How can a small helical protein grip a surface where greasy side chains lie interspersed with charged ones? The target, a DUF1492 domain-containing protein, offers a largely helical site of this kind, and a binder has to cover the nonpolar patches without stranding the nearby charges away from water or a partner.

Target sequence: MTISKNILIQYSDMKEEIKDLHRRIEQLERELYKMEEEGTVKDTVTGGLGGTQHFVVEGLPAPALRRKALQIKARKEKAAKMEGELLELVCQVEDYINSITSSELRIIFRLYYIDELTWPKVALTMNRMFPKRIYTEESCRKKHSRFLEKVEKCPTPSGK

Starting minibinder, 68 residues: SDEDERVQRQFSRQMRRLSRGVRRLSRQAARAARRGDGDRFQRAADAASGLHRAMLRLHRAKVRYFAQ

Backbone model:
Amino acid sequence: MTISKNILIQYSDMKEEIKDLHRRIEQLERELYKMEEEGTVKDTVTGGLGGTQHFVVEGLPAPALRRKALQIKARKEKAAKMEGELLELVCQVEDYINSITSSELRIIFRLYYIDELTWPKVALTMNRMFPKRIYTEESCRKKHSRFLEKVEKCPTPSGK
Amino acid sequence: SDEDERVQRQFSRQMRRLSRGVRRLSRQAARAARRGDGDRFQRAADAASGLHRAMLRLHRAKVRYFAQ
């Protein structure tokens, strides 16, 4: 796999991984909120009946709340680190795209990787920018894949 | 420390400002593309690329500050 193809794959994969991580963080935060809301309601009733201000409400002991909070914190720290790494990758992706000599391919690659358009929207945009040409979702996708295939390193048989 | 927290908040604030700029330029590029205006599209694209480099420089400055 060439360095240029590897960078595009890393960038796309990391964006998806960051999106998944944020969805998981949001899910965990909702779970923690419900656990604390349950505990707050139970704590209010039990505390009012003479419990100490330090004991945890009966259904949700403090260790479970702490474990959930630590899971959230760990995932937030991972997300922040990955977002920093994504900045390194996006600049490399832009440099790669800017190095493509074909204006047509530079625009297709930018629309797809940087502007994150779907292939139908890429084709629509290309038809508007080059009205004397005809672009379809399939033709744009093929131009993209054929270019990447051509830059792929030729396999060299390893001598035994 | 309280100072490190203030510095962290300052880095985060500046990063959000740059990120909003990138989103604004992406919308400008999209509008230019819908109109078939290649010159405006390219100018917005170049400006967005510049903001990505500024964001990278800011990120690296943050890493350096907290590594000392």
């Amino acid at each position: 796999m060439t360095i240029s193809k590897n960078i595009l794959i890393q960038y796309s994969d990391m964006k998806e991984e960051i999106k998944d991580l944020h969805r998981r963080i949001e899910q965990l935060e909702r779970e923690l909120y419900k656990m604390e809301e349950e505990g707050t309601v139970k704590d209010t009733v039990t505390g009012g009946l003479g419990g100490t201000q330090h004991f945890v409400v009966e259904g949700l002991p403090a260790p479970a709340l702490r474990r959930k909070a630590l899971q959230i914190k760990a995932r937030k720290e991972k997300a922040a680190k990955m977002e920093g790494e994504l900045l390194e990758l996006v600049c490399q992706v832009e440099d790669y795209i800017n190095s493509i000599t074909s204006s047509e391919l530079r625009i297709i690659f930018r629309l797809y990787y940087i502007d994150e358009l779907t292939w139908p929207k890429v084709a629509l945009t290309m038809n508007r920018m080059f009205p004397k040409r005809i672009y379809t979702e399939e033709s744009c996708r093929k131009k993209h894949s054929r270019f990447l295939e051509k830059v792929e390193k030729c396999p060299t048989p390893s001598g035994k | 420390s309280d100072e490190d927290e203030r510095v962290q908040r300052q880095f985060s604030r500046q990063m959000r400002r740059l990120s909003r700029g990138v989103r604004r330029l992406s919308r400008q590029a999209a509008r230019a593309a819908r109109r078939g205006d290649g010159d405006r599209f390219q100018r917005a694209a170049d400006a967005a690329s510049g903001l990505h480099r500024a964001m990278l420089r800011l990120h690296r400055a943050k890493v350096r500050y907290f590594a000392q």

Most initial contacts come from the binder's second helix, which runs from target Gly84 and Leu87, past the acidic Glu88, Glu94 and Asp95, to Leu111 and Met129. All structures and binding outcomes here are computer predictions, not measurements. Each mutant is built from and compared with the running best, initially the starting design.

Q: What does A33L, in the binder's first helix, do?

A: Predicted binding is weaker. Ala33 only grazes the target, whereas leucine rests against target Ile107, Leu111, Thr125 and Met129. Binder Phe41 meanwhile trades Leu111 and Met129 for Ile107 and Arg110, suggesting that the leucine crowds the ring out of its place.

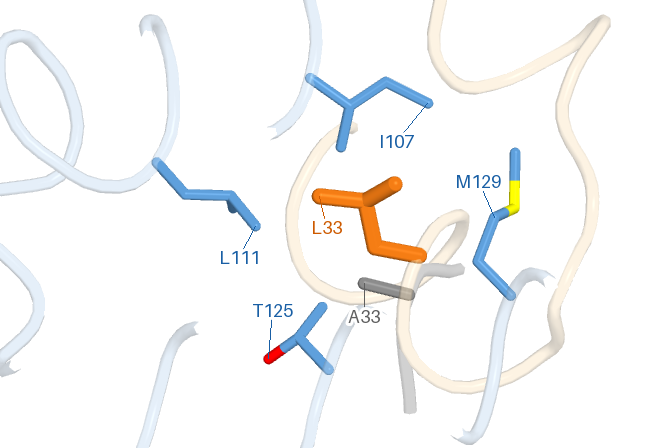
A33L with the old side chain in gray, the new in orange, and target Ile107, Leu111, Thr125 and Met129 in blue. In every panel, a dashed line is a polar contact in that particular model; the discussion ignores those that don't recur across predictions.

Q: How does R60K, in the second helix, compare?

A: Expected affinity is about the same, and the running best stands. Arg60 forms a salt bridge with target Glu88, which lysine scarcely reaches. That particular bridge seems dispensable, at least while the side chain stays long and positive.

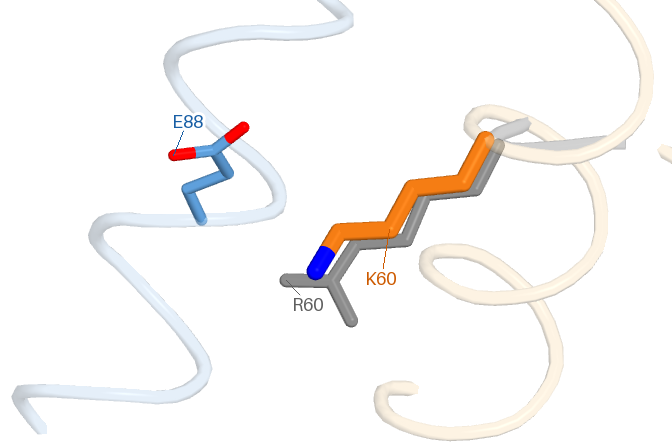
R60K beside target Glu88.

Q: What follows from pairing R34K in the first helix with F41L in the second?

A: The mutant is far less likely to bind, by the model. Either residue at 34 merely brushes target Arg128, while Leu41 keeps the phenyl ring's contact with target Met129 but loses Leu111. Poorer packing is a plausible cause, though the two substitutions are not separated.

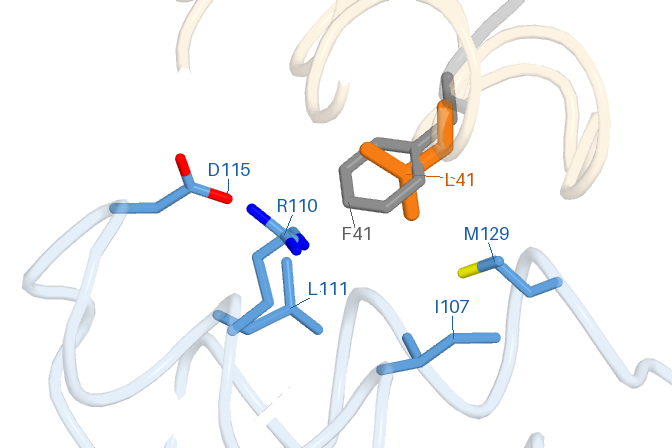
F41L among target Ile107, Arg110, Leu111, Asp115 and Met129.

Q: What about M15V in the first helix with G38W near the start of the second?

A: Predicted binding is much weaker. Met15 originally touches target Leu87 and Gly38 lies just within reach of Met129, but the mutant cannot be placed reliably. Valine may be too short, or tryptophan too bulky.

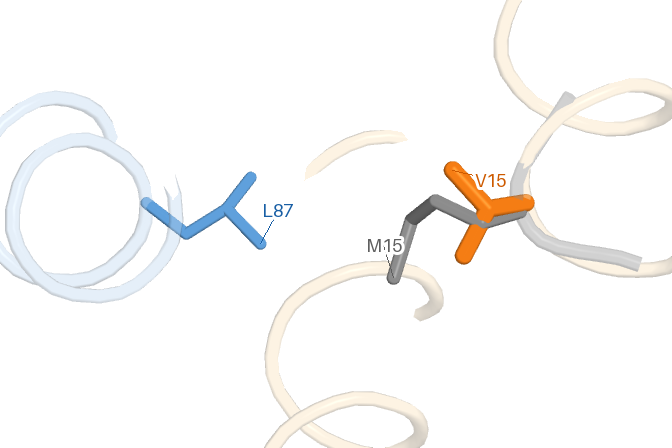
M15V near target Leu87, with the mutant laid onto the earlier design's pose.

Q: How does F41I fare?

A: It is expected to reduce affinity. Like leucine, isoleucine holds target Met129 and lets go of Leu111. As this substitution comes alone, it suggests that a branched aliphatic group cannot span the patch as a broad ring does.

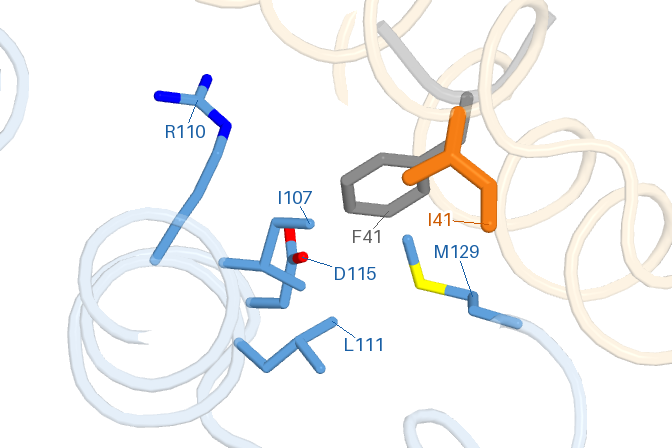
F41I with target Leu111, Met129 and their neighbours.

Q: What if A33E accompanies F41I?

A: This mutant is less likely to bind than the running best, by the model. Unlike the small alanine, Glu33 hydrogen-bonds to target Ser103, lies against Arg106 and Ile107, and forms a salt bridge with Arg106. But the binder shifts, Ile41 has no lasting contact, and binder Leu56 loses target Cys91. The new polar pairs apparently do not repay the lost packing.

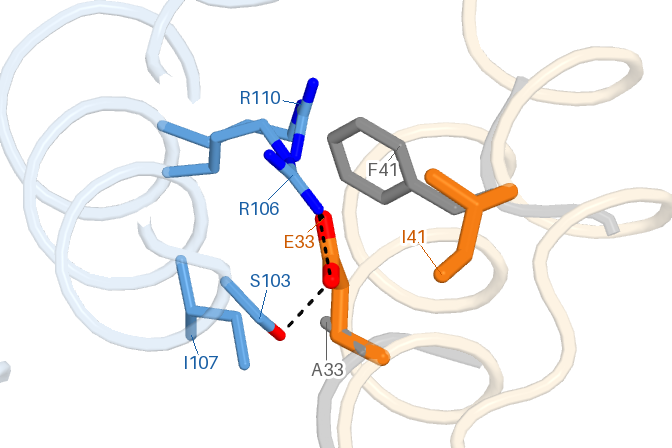
A33E and F41I near target Ser103, Arg106, Ile107 and Arg110, with the old binder laid onto the new pose.

Q: What does H52W, midway along the second helix, change?

A: Predicted binding is essentially level, so histidine stays. His52 touches target Val90 and hydrogen-bonds to Glu94. Tryptophan keeps Val90 and exchanges Glu94 for Leu87, so added nonpolar contact may offset the missing hydrogen bond.

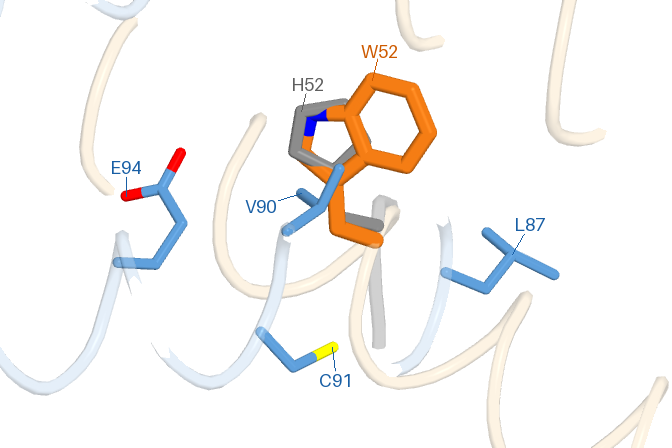
H52W beside target Leu87, Val90, Cys91 and Glu94.

Q: What is the effect of R60A?

A: Modelled affinity falls. Alanine cannot reach target Glu88, and binder Ser49 also loses its hydrogen bond to Glu94, despite some new packing by binder Ala33 and Phe41. Since lysine is tolerated, a positive charge near this acidic stretch may matter more than a fixed salt bridge.

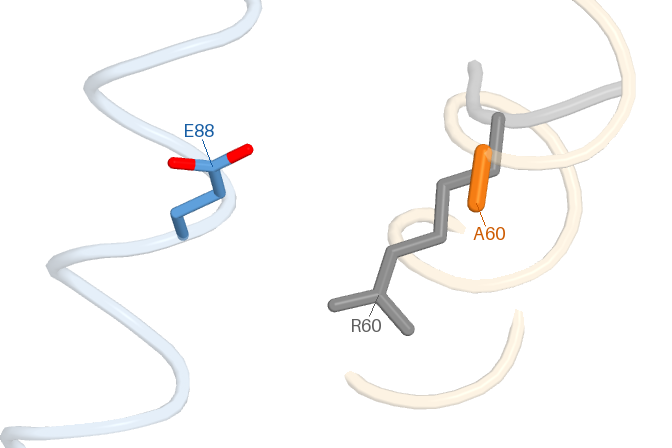
R60A opposite target Glu88.

Q: How do G36I, in the loop between the helices, and R53L, in the second helix, do together?

A: They are expected to reduce affinity greatly. Gly36 skirts target Arg128 and Met129, and Arg53 pairs with Asp95, but the mutant yields no trustworthy complex. Leucine cannot make that salt bridge, and isoleucine may strain a turn suited to glycine. Either could be responsible.

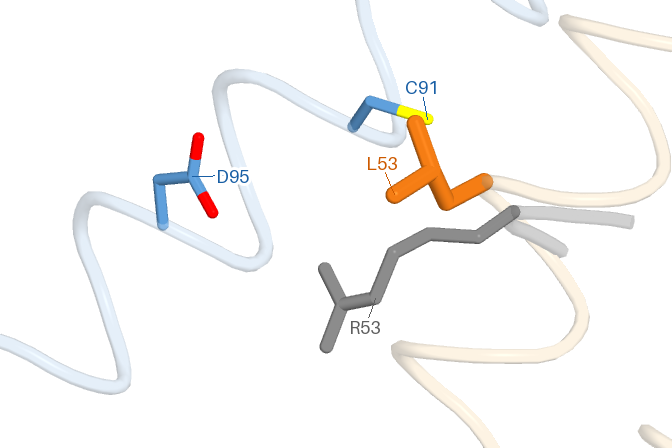
R53L near target Cys91 and Asp95.

Q: What happens with A48P and L56V, both in the second helix?

A: Binding becomes far less likely, by the model. Ala48 hardly meets target Arg110, while Leu56 nestles against Leu87, Glu88 and Cys91. The mutant has no dependable placement, so it is only an inference that mid-helix proline disrupts backbone hydrogen bonding or that valine falls short.

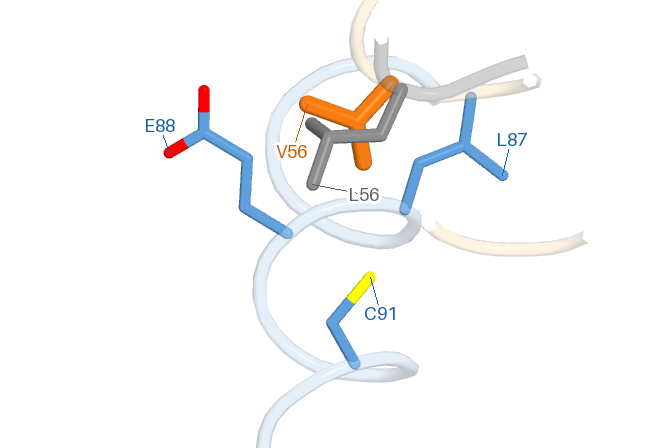
L56V facing target Leu87, Glu88 and Cys91.

Q: And F41A with H59Q, toward the end of the second helix?

A: Predicted binding drops steeply. Two rings disappear together, Phe41 from target Leu111 and Met129, and His59 from target Gly84 and Leu87. No convincing bound arrangement remains, perhaps because both ends of the interface lose packing.

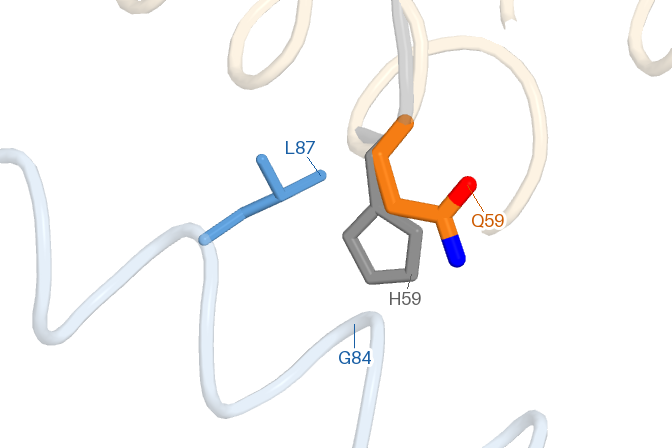
H59Q near target Gly84 and Leu87, with the mutant overlaid on the earlier design's pose.

Q: How does A48D combine with H59E?

A: The pair is expected to reduce affinity sharply, and the binder's position becomes uncertain. One carboxylate replaces the alanine near target Arg110, and another the ring against Gly84 and Leu87. Repulsion from an already acidic site is plausible, but cannot be pinned on either substitution.

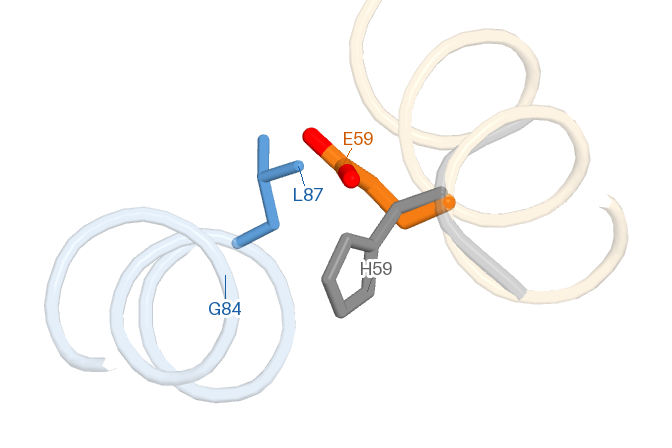
H59E near target Gly84 and Leu87, with the mutant superimposed on the earlier design's pose.

Q: What does L56M do?

A: Predicted binding is weaker. Methionine retains leucine's contacts with target Leu87 and Glu88 but not Cys91. Its flexible chain may cost more to hold still, though the contacts alone do not settle the cause.

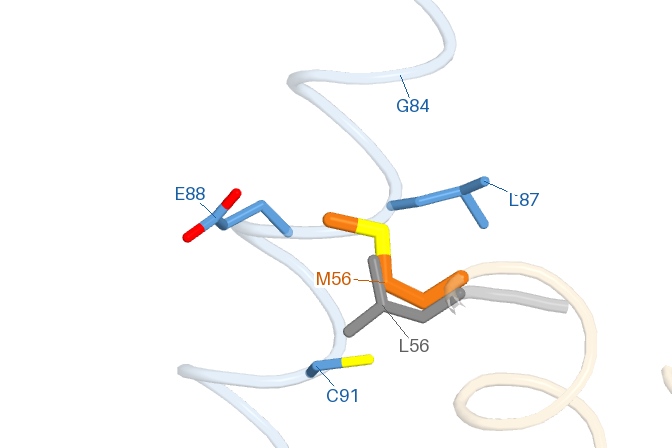
L56M beside target Gly84, Leu87, Glu88 and Cys91.

Q: What follows from F41R?

A: It is expected to reduce affinity greatly. Phe41 rests on target Leu111 and Met129, but with arginine the binder cannot be positioned with any certainty. A charged group is probably too costly to bury against this nonpolar patch.

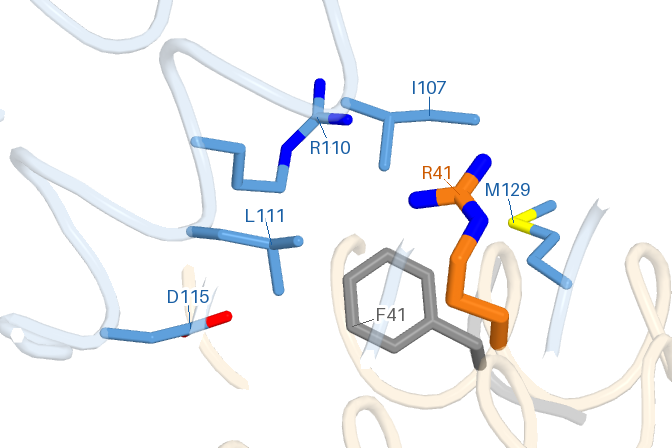
F41R near target Ile107, Arg110, Leu111, Asp115 and Met129.

Q: What comes of G38P with H59Y?

A: The mutant is far more likely to bind, by the model, and becomes the running best. Where glycine only skims target Met129, Pro38 sits against both Met129 and Phe130. Tyr59 covers target Gly84 and Leu87 as histidine does, and binder Phe41 adds contact with Arg110. Proline is well tolerated in a helix's first turn and may steady it, while a larger ring may better fill the space over a glycine. Neither can be credited alone, and both carry forward.

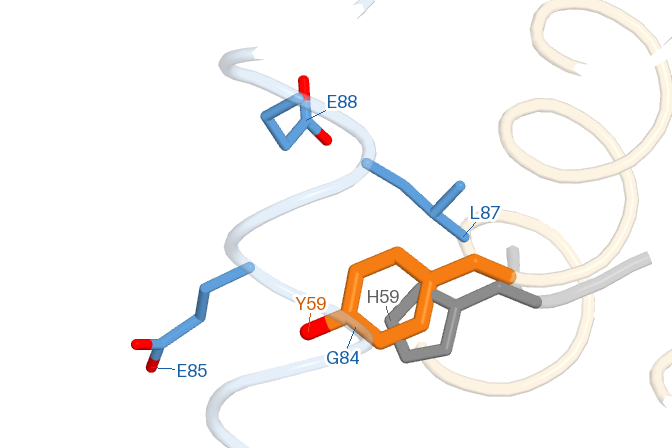
H59Y beside target Gly84, Glu85, Leu87 and Glu88.

Q: On this background, how does L56F fare?

A: Expected affinity hardly moves, and leucine is kept. Phenylalanine touches target Leu87 and Glu88 but loses Cys91, and binder Arg60 loses its bridge to Glu88. The ring's larger surface may compensate. Losing Cys91 is therefore unlikely to be the whole explanation for methionine's result.

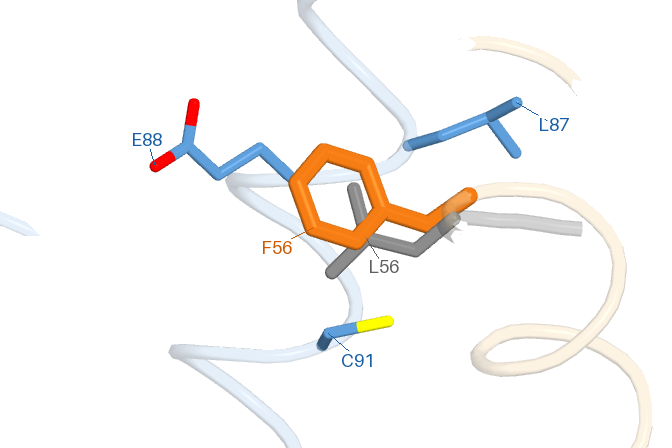
L56F against target Leu87, Glu88 and Cys91.

Q: What is the effect of A33H?

A: Predicted binding is much weaker. Alanine lies at the fringe of target Thr125, Arg128 and Met129, and with histidine no reliable complex emerges. Together with the leucine and glutamate mutants, this suggests that larger side chains here disturb the surrounding fit.

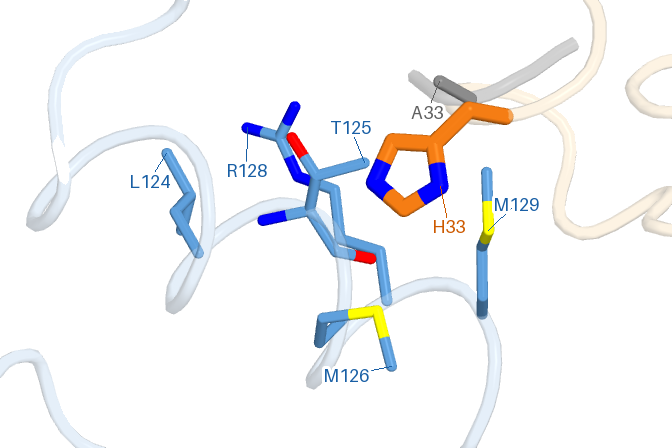
A33H near target Thr125, Arg128 and Met129, with the mutant laid onto the earlier design's pose.

Q: How does A48R compare?

A: It is expected to enhance affinity, and joins the running best. Alanine makes only glancing contact with target Arg110, whereas arginine lies along Ile114 and forms a salt bridge with Asp115. Binder Phe41 also gains Asp115, and binder Gln42 meets Ile107 and hydrogen-bonds to Arg110. A hydrocarbon stem with a positive tip seems well matched to a nonpolar residue beside an acid.

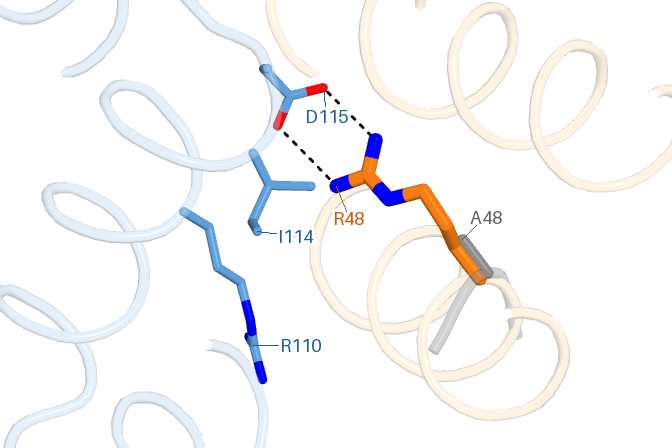
A48R with target Arg110, Ile114 and Asp115.

Q: What does F41Y change?

A: Predicted binding is about the same, so phenylalanine remains. Tyrosine preserves the ring's contacts with target Ile107, Arg110, Leu111, Asp115 and Met129 and adds a hydrogen bond to Asp115. That gain may be cancelled as binder Gln42 loses its hydrogen bond to Arg110 and binder Arg48 leaves Ile114.

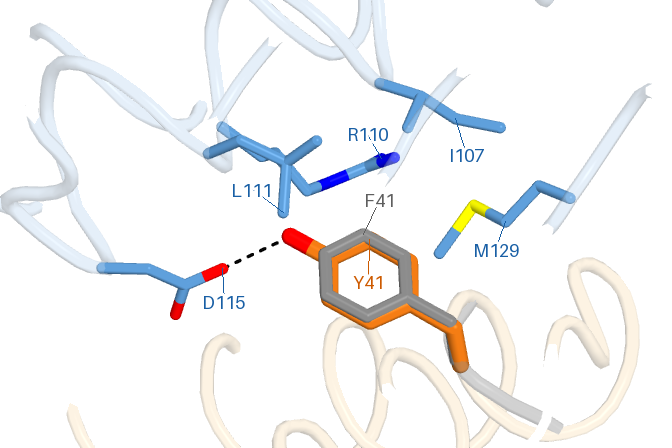
F41Y among target Ile107, Arg110, Leu111, Asp115 and Met129.

The best design overall carries G38P, A48R and H59Y. Its interface is modelled with confidence, and its predicted binding is far stronger than the starting design's.

Final sequence: SDEDERVQRQFSRQMRRLSRGVRRLSRQAARAARRGDPDRFQRAADARSGLHRAMLRLYRAKVRYFAQ

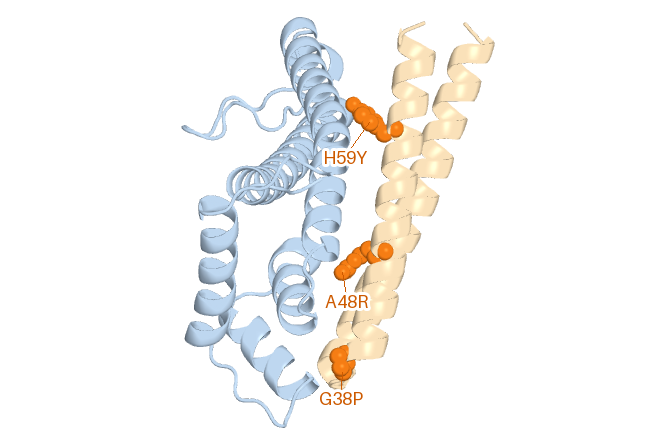
The final complex, with the target pale blue, the binder pale orange, and binder Pro38, Arg48 and Tyr59 as orange spheres.

The predictions favor a binder helix with nonpolar packing at both ends. At one end, an aromatic ring at 41, phenylalanine or tyrosine, covers the patch around target Leu111 and Met129, with Pro38 alongside. At the other, binder Met55, leucine or phenylalanine at 56, and Tyr59 gather around target Leu87, although Pro38 and Tyr59 are supported only as a pair. Positive side chains at 48, 53 and 60 face target Asp115, Asp95 and Glu88 respectively. Binder Ser49 and His52 hydrogen-bond to target Glu94, with tryptophan also tolerated at 52, and binder Gln42 and Asp46 engage target Arg110.

The predictions disfavor enlarging Ala33, a nonaromatic residue at 41, methionine at 56 and alanine at 60. Less directly, since the evidence comes from paired substitutions, they also argue against proline in mid-helix, acids at 48 and 59, and bulky replacements for the glycines around the turn.